User: My target is a phosphoesterase: MKIGIISDSHDNIEAIDRAVELLNKEYVQLTIHLGDIVSPFCFDYFRRLKSDFIGIFGNNDGEVLFLQQKSEGKLFKPPYEIEIEGKDFILMHEPFGINKLANEYDYVLYGHLHRIDIRQTQKGMIINPGELCGCLTKRRTMAILDTAKNTVKLMDV
My starting nanobody is: QVQLVETGGGLVQAGGSLRLSCAASGNTISRYILGWYRQAPGKQRELVAAITRKGITFYADSVQGRFTISRDNAKNAVYLQMNSLTPEDTAVYFCNAARLSYGSSLEVEEYWGQGTQVTVSS

Predicted starting complex, target first:
Amino acid sequence: MKIGIISDSHDNIEAIDRAVELLNKEYVQLTIHLGDIVSPFCFDYFRRLKSDFIGIFGNNDGEVLFLQQKSEGKLFKPPYEIEIEGKDFILMHEPFGINKLANEYDYVLYGHLHRIDIRQTQKGMIINPGELCGCLTKRRTMAILDTAKNTVKLMDV
Amino acid sequence: QVQLVETGGGLVQAGGSLRLSCAASGNTISRYILGWYRQAPGKQRELVAAITRKGITFYADSVQGRFTISRDNAKNAVYLQMNSLTPEDTAVYFCNAARLSYGSSLEVEEYWGQGTQVTVSS
């Protein structure tokens, strides 16, 4: 299964629009946003995804009511656990106990640090896709996880 | 369907302890992340503690070191041990069970108890 992983988009509409295009071309089945979307109007662009969408709130996501409305209830408070095709995922914005969680979960996904972190573990992977916005590092990135192959493709946006 | 019933709330003096219990029925809790939330008058409901299916615990900063969440899958129950209570812990406490899974589509299950009042007097 191909899963798109993005984080920290921070109202960069140009980066969001390009990411949606790339995710659709890759035929991902699910896109996961790890937080810091910021403006609810970013969903005018995320709704163009052909994949399913879920996300978690980041520390800068203050418009909770409108974000819930615009996402149609697809944003959840971190930390959040999800089972995807028999694989256990834990989703965080701010990282907490990453190494311990990697012993218990197949995939540990986090954001917040605006930093790429892709590591294989005994059970699966730890993934921070970097920042979609490019606002702190000048590099716009996202990740595509293939759960069948246990591989990640890091992509510049 | 899961029904959740909280017990163990009440009035306690500051510095005291309480143990909340949440009994589940209708289905086993073993497949759910379990949590305790609280809501003080005029405030939004906030997470107090959560425990995953694998026993990993998370706590709000305001309760770290004072509160302990636990689960007993055999008894179909979740607990919150509350120590060193302060008046700021006064709230209605809610039990929550949640499961999120993705296969051909997103499946979301979330259940709430009706709540139990905790009042901490100075």
């Amino acid at each position: 299964m191909k899963i798109g992983i993005i984080s920290d988009s921070h109202d960069n509409i140009e980066a969001i629009d390009r990411a949606v295009e790339l995710l659709n071309k890759e035929y991902v089945q699910l896109t996961i946003h790890l937080g810091d979307i910021v403006s609810p109007f970013c969903f005018d662009y995320f709704r163009r995804l052909k994949s399913d969408f879920i996300g978690i709130f980041g520390n800068n996501d203050g418009e909770v009511l409108f974000l819930q409305q615009k996402s149609e209830g697809k944003l959840f408070k971190p930390p959040y656990e999800i089972e995807i095709e028999g694989k256990d995922f834990i989703l965080m914005h701010e990282p907490f106990g990453i190494n311990k969680l990697a012993n218990e979960y197949d995939y540990v996904l986090y954001g917040h640090l605006h930093r790429i972190d892709i590591r294989q573990t005994q059970k699966g992977m730890i993934i921070n896709p970097g920042e979609l916005c490019g606002c702190l590092t000048k590099r716009r990135t996202m990740a595509i996880l293939d759960t069948a192959k246990n591989t990640v493709k890091l992509m510049d946006v | 369907q899961v029904q959740l019933v909280e017990t163990g709330g009440g009035l306690v003096q500051a510095g005291g302890s309480l143990r909340l219990s949440c009994a589940a029925s209708g289905n086993t809790i073993s497949r759910y992340i379990l949590g305790w939330y609280r809501q003080a008058p005029g405030k939004q409901r906030e997470l107090v503690a959560a425990i995953t299916r694998k026993g990993i615990t998370f706590y709000a900063d305001s309760v770290q070191g004072r509160f302990t969440i636990s689960r007993d899958n055999a008894k179909n129950a979740v607990y919150l041990q509350m120590n060193s209570l302060t008046p700021e812990d006064t709230a209605v406490y809610f039990c929550n069970a949640a499961r999120l899974s993705y296969g051909s589509s997103l499946e979301v299950e979330e259940y709430w108890g009706q709540g139990t009042q905790v009042t901490v007097s100075s």
How does it sit?

Reply: All structures and binding effects here are computed predictions, not measurements. Numbering is sequential along each chain.

In the binder's CDR2, Arg53 and Lys54 form salt bridges with target Asp88, while Ile56 and Phe58 cover target Leu101, Pro79 and Phe96. CDR3 pairs its backbone with target Glu83 and Glu85. Its Leu100 rests on target Phe76, Tyr80 and Ile82, and its Tyr102 against target Met1, Leu30, Asp52 and Ile84.

User: Call the best design so far the parent. What's the effect of Ile33Leu/Leu100Thr/Ser101Thr on binding?

Reply: Positive, by prediction, so this mutant becomes the parent. Thr100 gives up target Phe76 but hydrogen-bonds to target Tyr80, keeping its other contacts. Leu33 now grazes the target, and position 101 stays marginal. A small hydroxyl side chain may suit the tyrosine's polar group, though no replacement is tested alone.

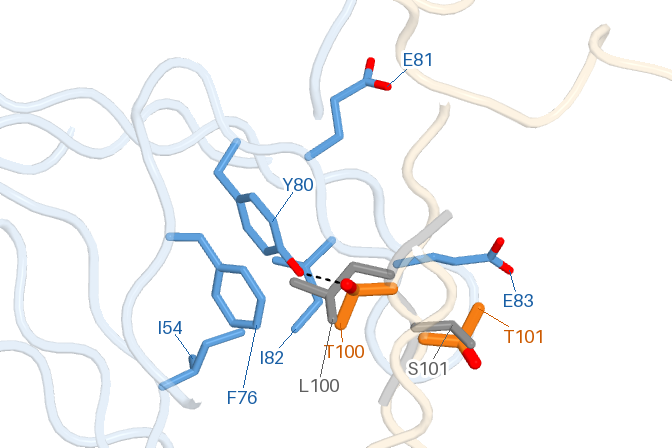
Leu100Thr/Ser101Thr near target Tyr80, Ile82 and Glu83, with old side chains gray, new ones orange and target residues blue. The close-ups each come from a single predicted structure, whose polar contacts are dashed; the text follows the consensus of the predictions, so the two can differ.

User: In your opinion, does Ile56Leu/Thr100Pro/Val108Phe bind more poorly or more strongly than the parent?

Reply: Far more poorly in the prediction, so the parent stays. Pro100 loses the hydrogen bond to target Tyr80, Phe108 leaves target Phe76, and Leu56 trades target Glu104 for Tyr105. Binder Thr52 also loses its hydrogen bond to that Tyr105. The damage may be spread across both loops.

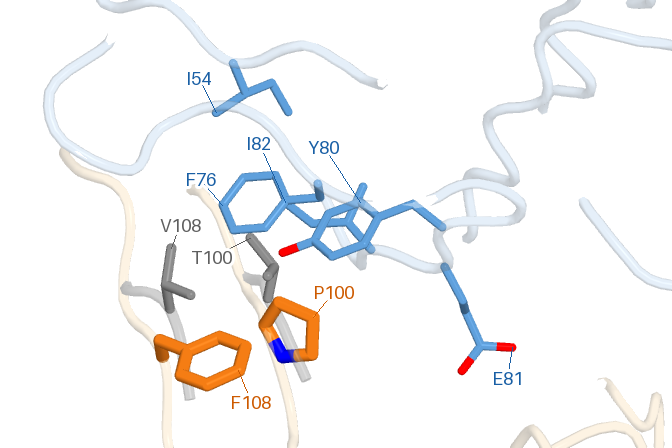
Thr100Pro/Val108Phe beside target Phe76, Tyr80 and Ile82.

User: Is Arg53Tyr/Lys54Tyr/Tyr102Asn an upgrade or a downgrade?

Reply: A large predicted downgrade, and it is dropped. The mutant cannot be placed reliably, so its contacts are unknown. Tyrosines cannot reproduce the salt bridges to target Glu81 and Asp88, and asparagine offers little surface to target Leu30 and Ile84, which plausibly removes anchors from both loops.

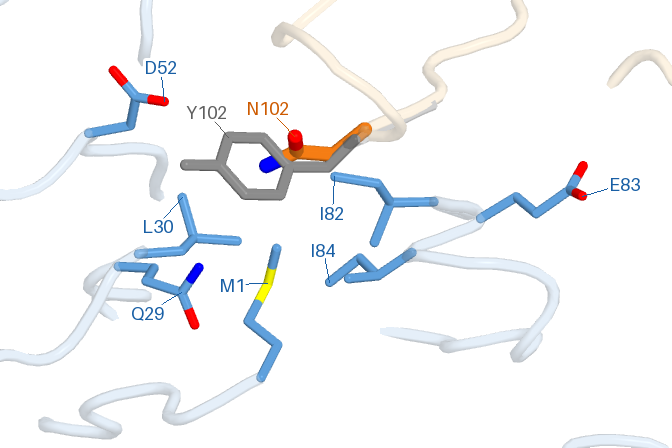
Tyr102Asn with target Met1, Leu30, Asp52 and Ile84.

User: What does Thr101Lys/Tyr102Phe do to affinity?

Reply: It leaves predicted affinity about the same, and the parent stands. Lys101 lies against target Glu83, which threonine only brushes. Phe102 loses the hydrogen bonds to target Gln29 and Asp52 but retains the ring's packing and the backbone pairing. The ring seems to matter more than the hydroxyl, although Lys101 could be compensating.

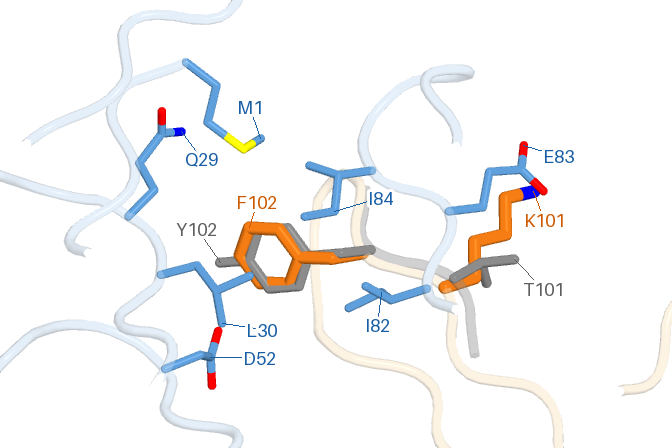
Thr101Lys/Tyr102Phe among target Gln29, Leu30, Asp52 and Glu83.

User: Predict the outcome of Thr57Pro/Tyr102Phe/Val108Ile on complex formation.

Reply: Complex formation is predicted to be favoured, making this the new parent. Ile108 keeps valine's contact with target Phe76 and, being one carbon larger, also reaches target Lys74. Phe102 again packs without the hydroxyl. Position 57 makes no lasting contact before or after, so any benefit from proline would be indirect, perhaps by stiffening CDR2. Their separate contributions are unresolved.

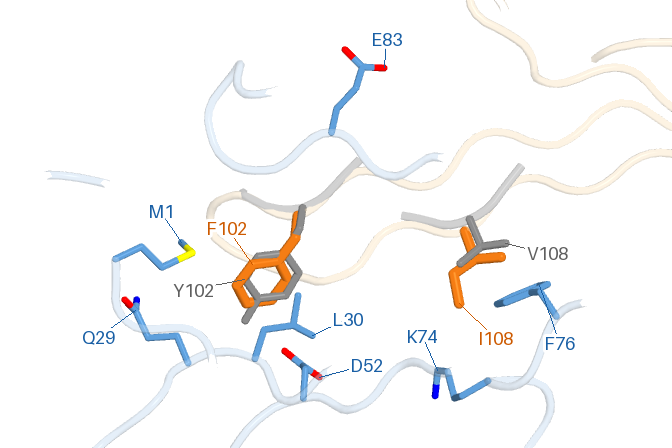
Tyr102Phe/Val108Ile with target Leu30, Asp52, Lys74 and Phe76.

User: What verdict would you give Arg53Lys/Ala98Leu?

Reply: Favourable; predicted binding goes up, and both replacements carry forward. Alanine only skims target Tyr80, whereas Leu98 lies against both that ring and target Phe76. Lys53 keeps the salt bridge to target Asp88 and switches its other acidic partner from target Glu81 to Glu83. Better coverage of the aromatic patch, the rearranged charges, or both could explain the gain.

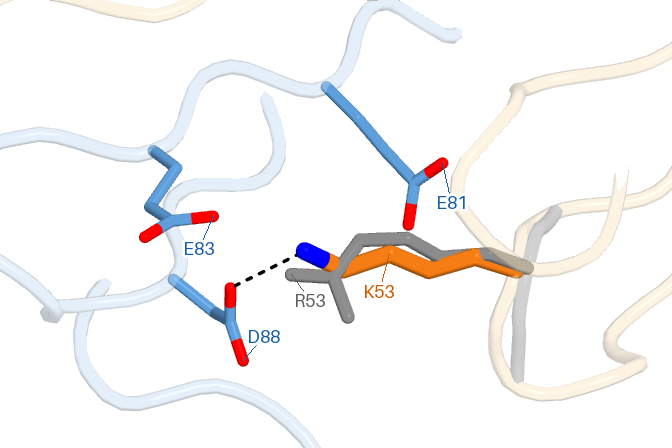
Arg53Lys beside target Glu81, Glu83 and Asp88.

User: How does Thr28Ser/Gly103His/Ser105Gly affect binding?

Reply: Neutrally, as modelled, so the parent is unchanged. Position 28 stays out of contact, His103 only brushes target Met1, Glu83 and Glu85, and position 105 still grazes target Asp52. These positions appear too peripheral to matter much.

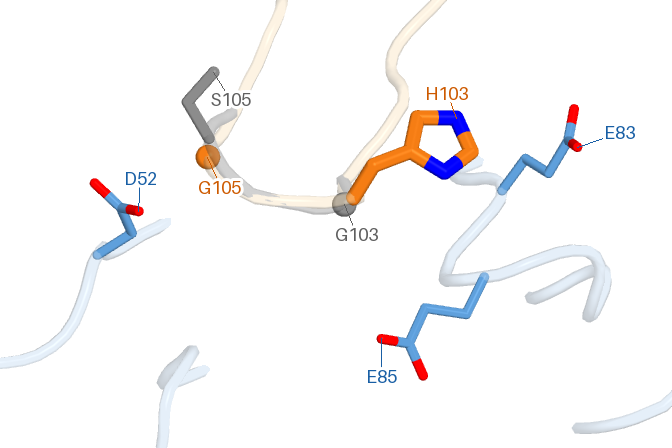
Gly103His/Ser105Gly near target Asp52, Glu83 and Glu85.

User: A colleague asks how Thr52Asn/Thr100Pro binds compared with the parent. What is your view?

Reply: It is expected to bind far more weakly and is set aside. Asn52 adds a hydrogen bond to target Glu81, but neighbouring Lys53 loses its packing and backbone hydrogen bond there. Pro100 again forfeits the bond to target Tyr80, though its backbone pairing survives. Both mutants containing Pro100 fare badly, which casts suspicion on proline without isolating it.

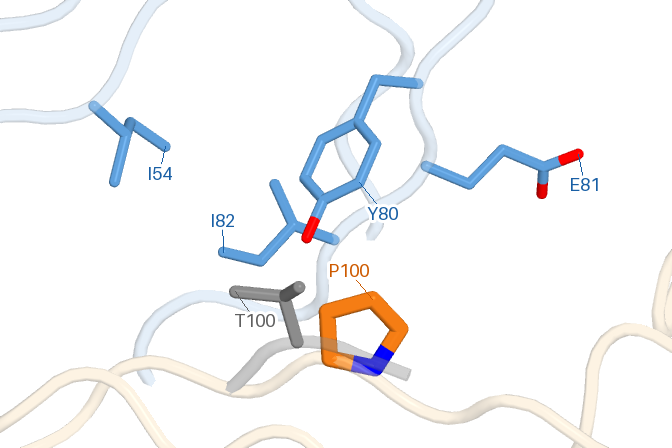
Thr100Pro beside target Tyr80, Glu81 and Ile82.

User: Would Arg99Leu/Gly103His be an upgrade or a downgrade?

Reply: Neither; it is a predicted sideways move, and the parent remains. Leu99 loses the salt bridge to target Glu83, but binder Arg31 picks one up, and His103 settles against target Glu85. A nearby positive charge may be covering for the lost one.

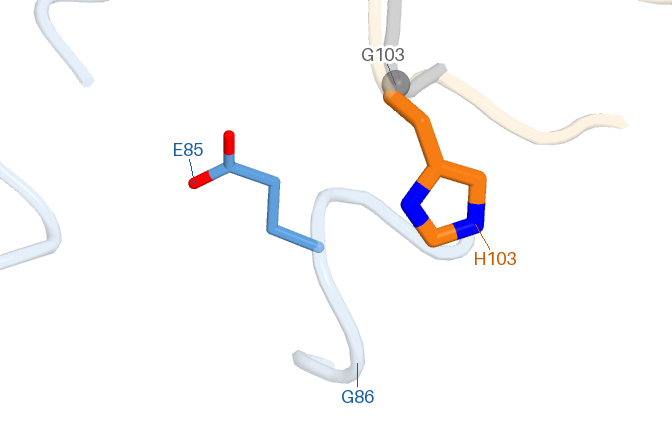
Gly103His next to target Glu85 and Gly86.

User: What happens to affinity with Lys53His/Arg99Gln/Leu106His?

Reply: Computed affinity falls, so these are not kept. His53 hydrogen-bonds to target Glu81 but lacks lysine's salt bridges, and Gln99 disengages from target Glu83. His106 retains target Ile54 while losing leucine's contacts with target Asp52 and Lys74. Binder Arg31 steps in at target Glu83 and Asp88, apparently not enough to offset the lost charge and packing.

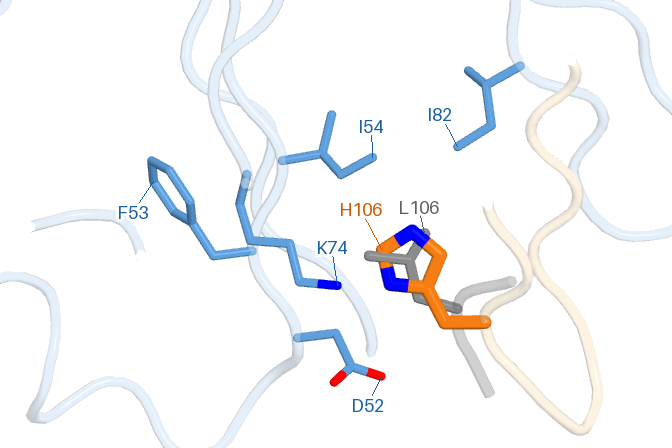
Leu106His with target Asp52, Ile54 and Lys74.

User: What do you predict for complex formation with Ile56His/Leu106Lys/Ile108Gly?

Reply: It is predicted to be strongly disfavoured, and the parent is retained. No dependable binding arrangement emerges. In the parent, Ile56 covers target Leu101, Leu106 covers target Ile54, and Ile108 covers target Phe76. Polar side chains and glycine probably strip away that hydrophobic contact, and Lys106 might also repel target Lys74.

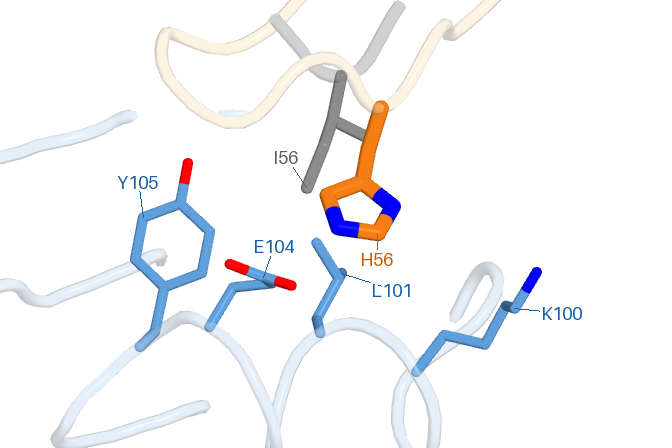
Ile56His with target Leu101, Glu104 and Tyr105.

User: What is your verdict on Gly103His/Ser104Asp/Ser105Gly?

Reply: Neutral; modelled binding is flat, and nothing carries forward. Positions 103 and 105 still touch the target only lightly, and Asp104, like serine, finds no steady partner. This stretch of CDR3 seems tolerant, even of an added charge.

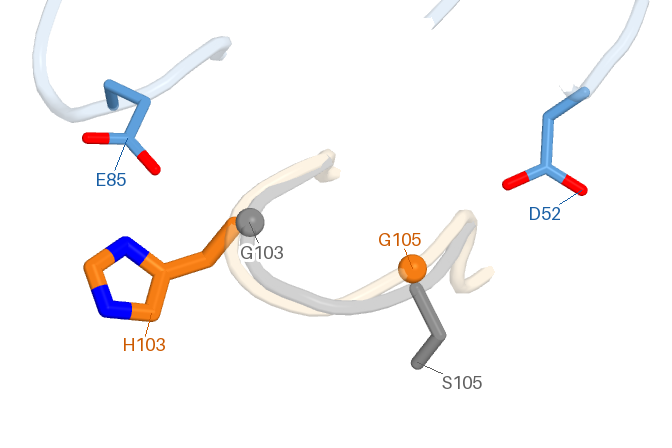
Gly103His/Ser105Gly near target Asp52 and Glu85.

User: Briefly, what's the effect of Thr52Ala/Phe102Asn on binding?

Reply: Strongly negative in the prediction, so the parent stays. Ala52 cannot hydrogen-bond to target Tyr105 and hardly reaches target Glu81. Asn102 keeps the backbone pairing but loses the ring's contacts with target Gln29, Leu30 and Asp52. Binder Leu106 and Ile108 also slip off target Lys74. Either replacement could be responsible, but backbone pairing alone seems insufficient.

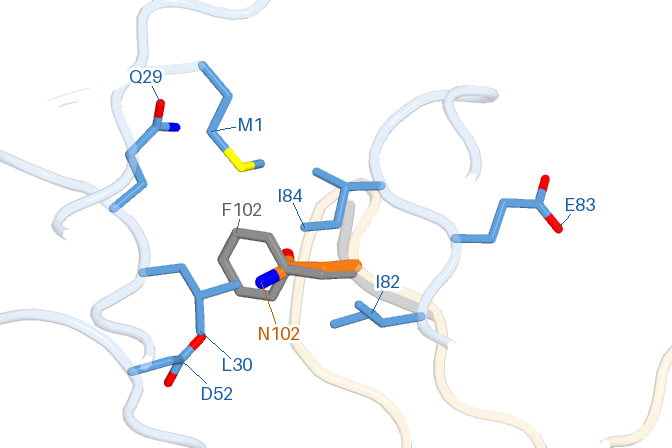
Phe102Asn among target Met1, Gln29, Leu30, Asp52 and Ile84.

User: Would you tell my colleague that Leu98Arg/Leu106Phe/Ile108Phe binds better or worse than the parent?

Reply: Worse, as computed, and it is not adopted. Arg98 leaves target Phe76 and hydrogen-bonds to the backbone of target Lys77 and Pro79. Both phenylalanines broaden their contacts, with Phe106 adding target Leu30, Phe53 and Ile82, so the local contacts do not readily explain the decline. The bulk may shift the binder, since its Ala50 and Phe58 lose target Pro79 and Ile90, respectively.

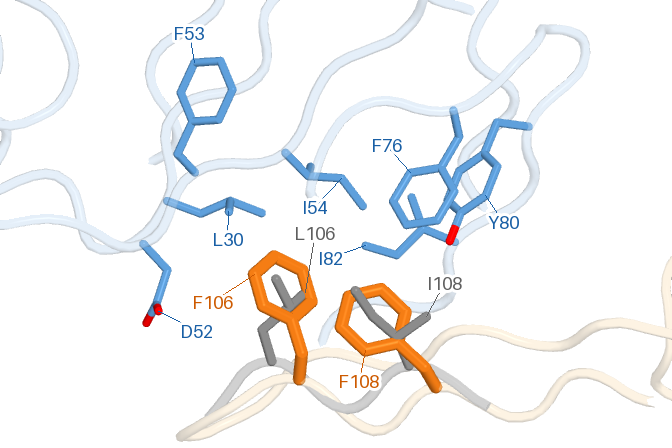
Leu106Phe/Ile108Phe with target Leu30, Ile54, Phe76 and Ile82.

User: Is Phe58Leu/Leu98Tyr/Phe102Asp a step up or down?

Reply: A large predicted step down, leaving the parent in place. There is no trustworthy docked structure to interpret. Asp102 would put a negative charge beside target Asp52 and against hydrophobic target Leu30 and Ile84. Leu58 may cover target Pro79, Ile90, Phe96 and Leu101 less well than a ring, and Tyr98 may crowd its site.

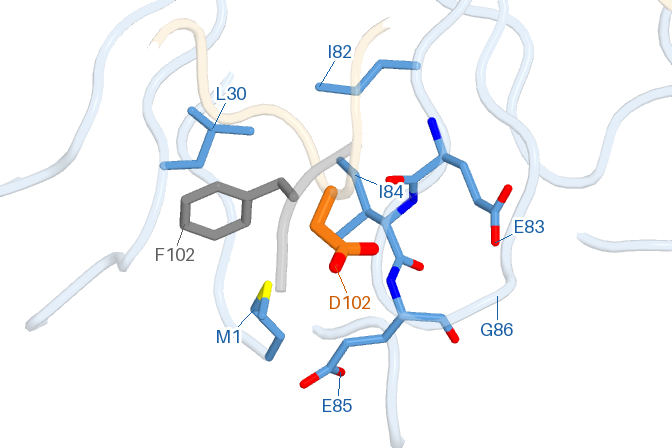
Phe102Asp, with the mutant laid onto the parent's pose, near target Met1, Leu30 and Ile84.

User: Which design comes out best overall?

Reply: The one carrying Ile33Leu/Arg53Lys/Thr57Pro/Ala98Leu/Leu100Thr/Ser101Thr/Tyr102Phe/Val108Ile. It is predicted to bind far better than the start, with a confidently modelled interface.

Its sequence is: QVQLVETGGGLVQAGGSLRLSCAASGNTISRYLLGWYRQAPGKQRELVAAITKKGIPFYADSVQGRFTISRDNAKNAVYLQMNSLTPEDTAVYFCNALRTTFGSSLEIEEYWGQGTQVTVSS

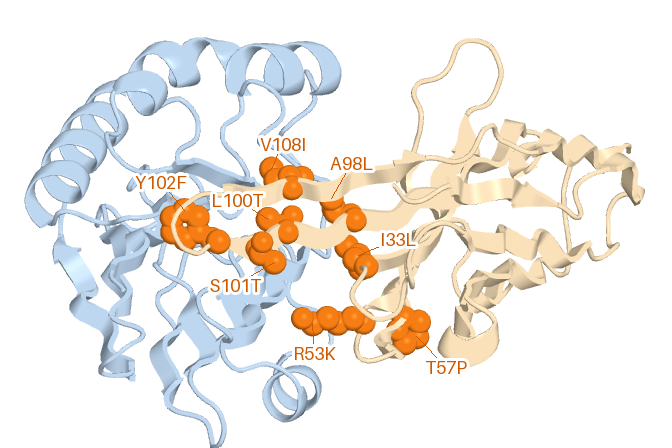
The whole final complex, with the target pale blue, the binder pale orange and side chains that differ from the start as orange spheres.

User: What does this target want from a binder?

Reply: The predictions favour a CDR3 whose backbone pairs with target Glu83 and Glu85, supported by well-fitted side chains. That means threonine at 100 to hydrogen-bond with target Tyr80, an aromatic ring at 102 against target Leu30 and Ile84, and medium aliphatic residues at 98, 106 and 108 over target Tyr80, Ile54 and Phe76.

In CDR2, they favour threonine at 52 for target Tyr105, positive charges at 53 and 54 facing the acidic patch around target Asp88, and hydrophobic Ile56 and Phe58 around target Leu101. Binder positions 28 and 103 to 105 look permissive, and Arg99 seems replaceable when another positive charge can stand in.

Because the replacements come in groups, each preference is an inference. With that limit, the predictions argue against proline at 100, small polar or acidic residues at 102, removing CDR2's positive charges, and making the aliphatic positions polar or much bulkier.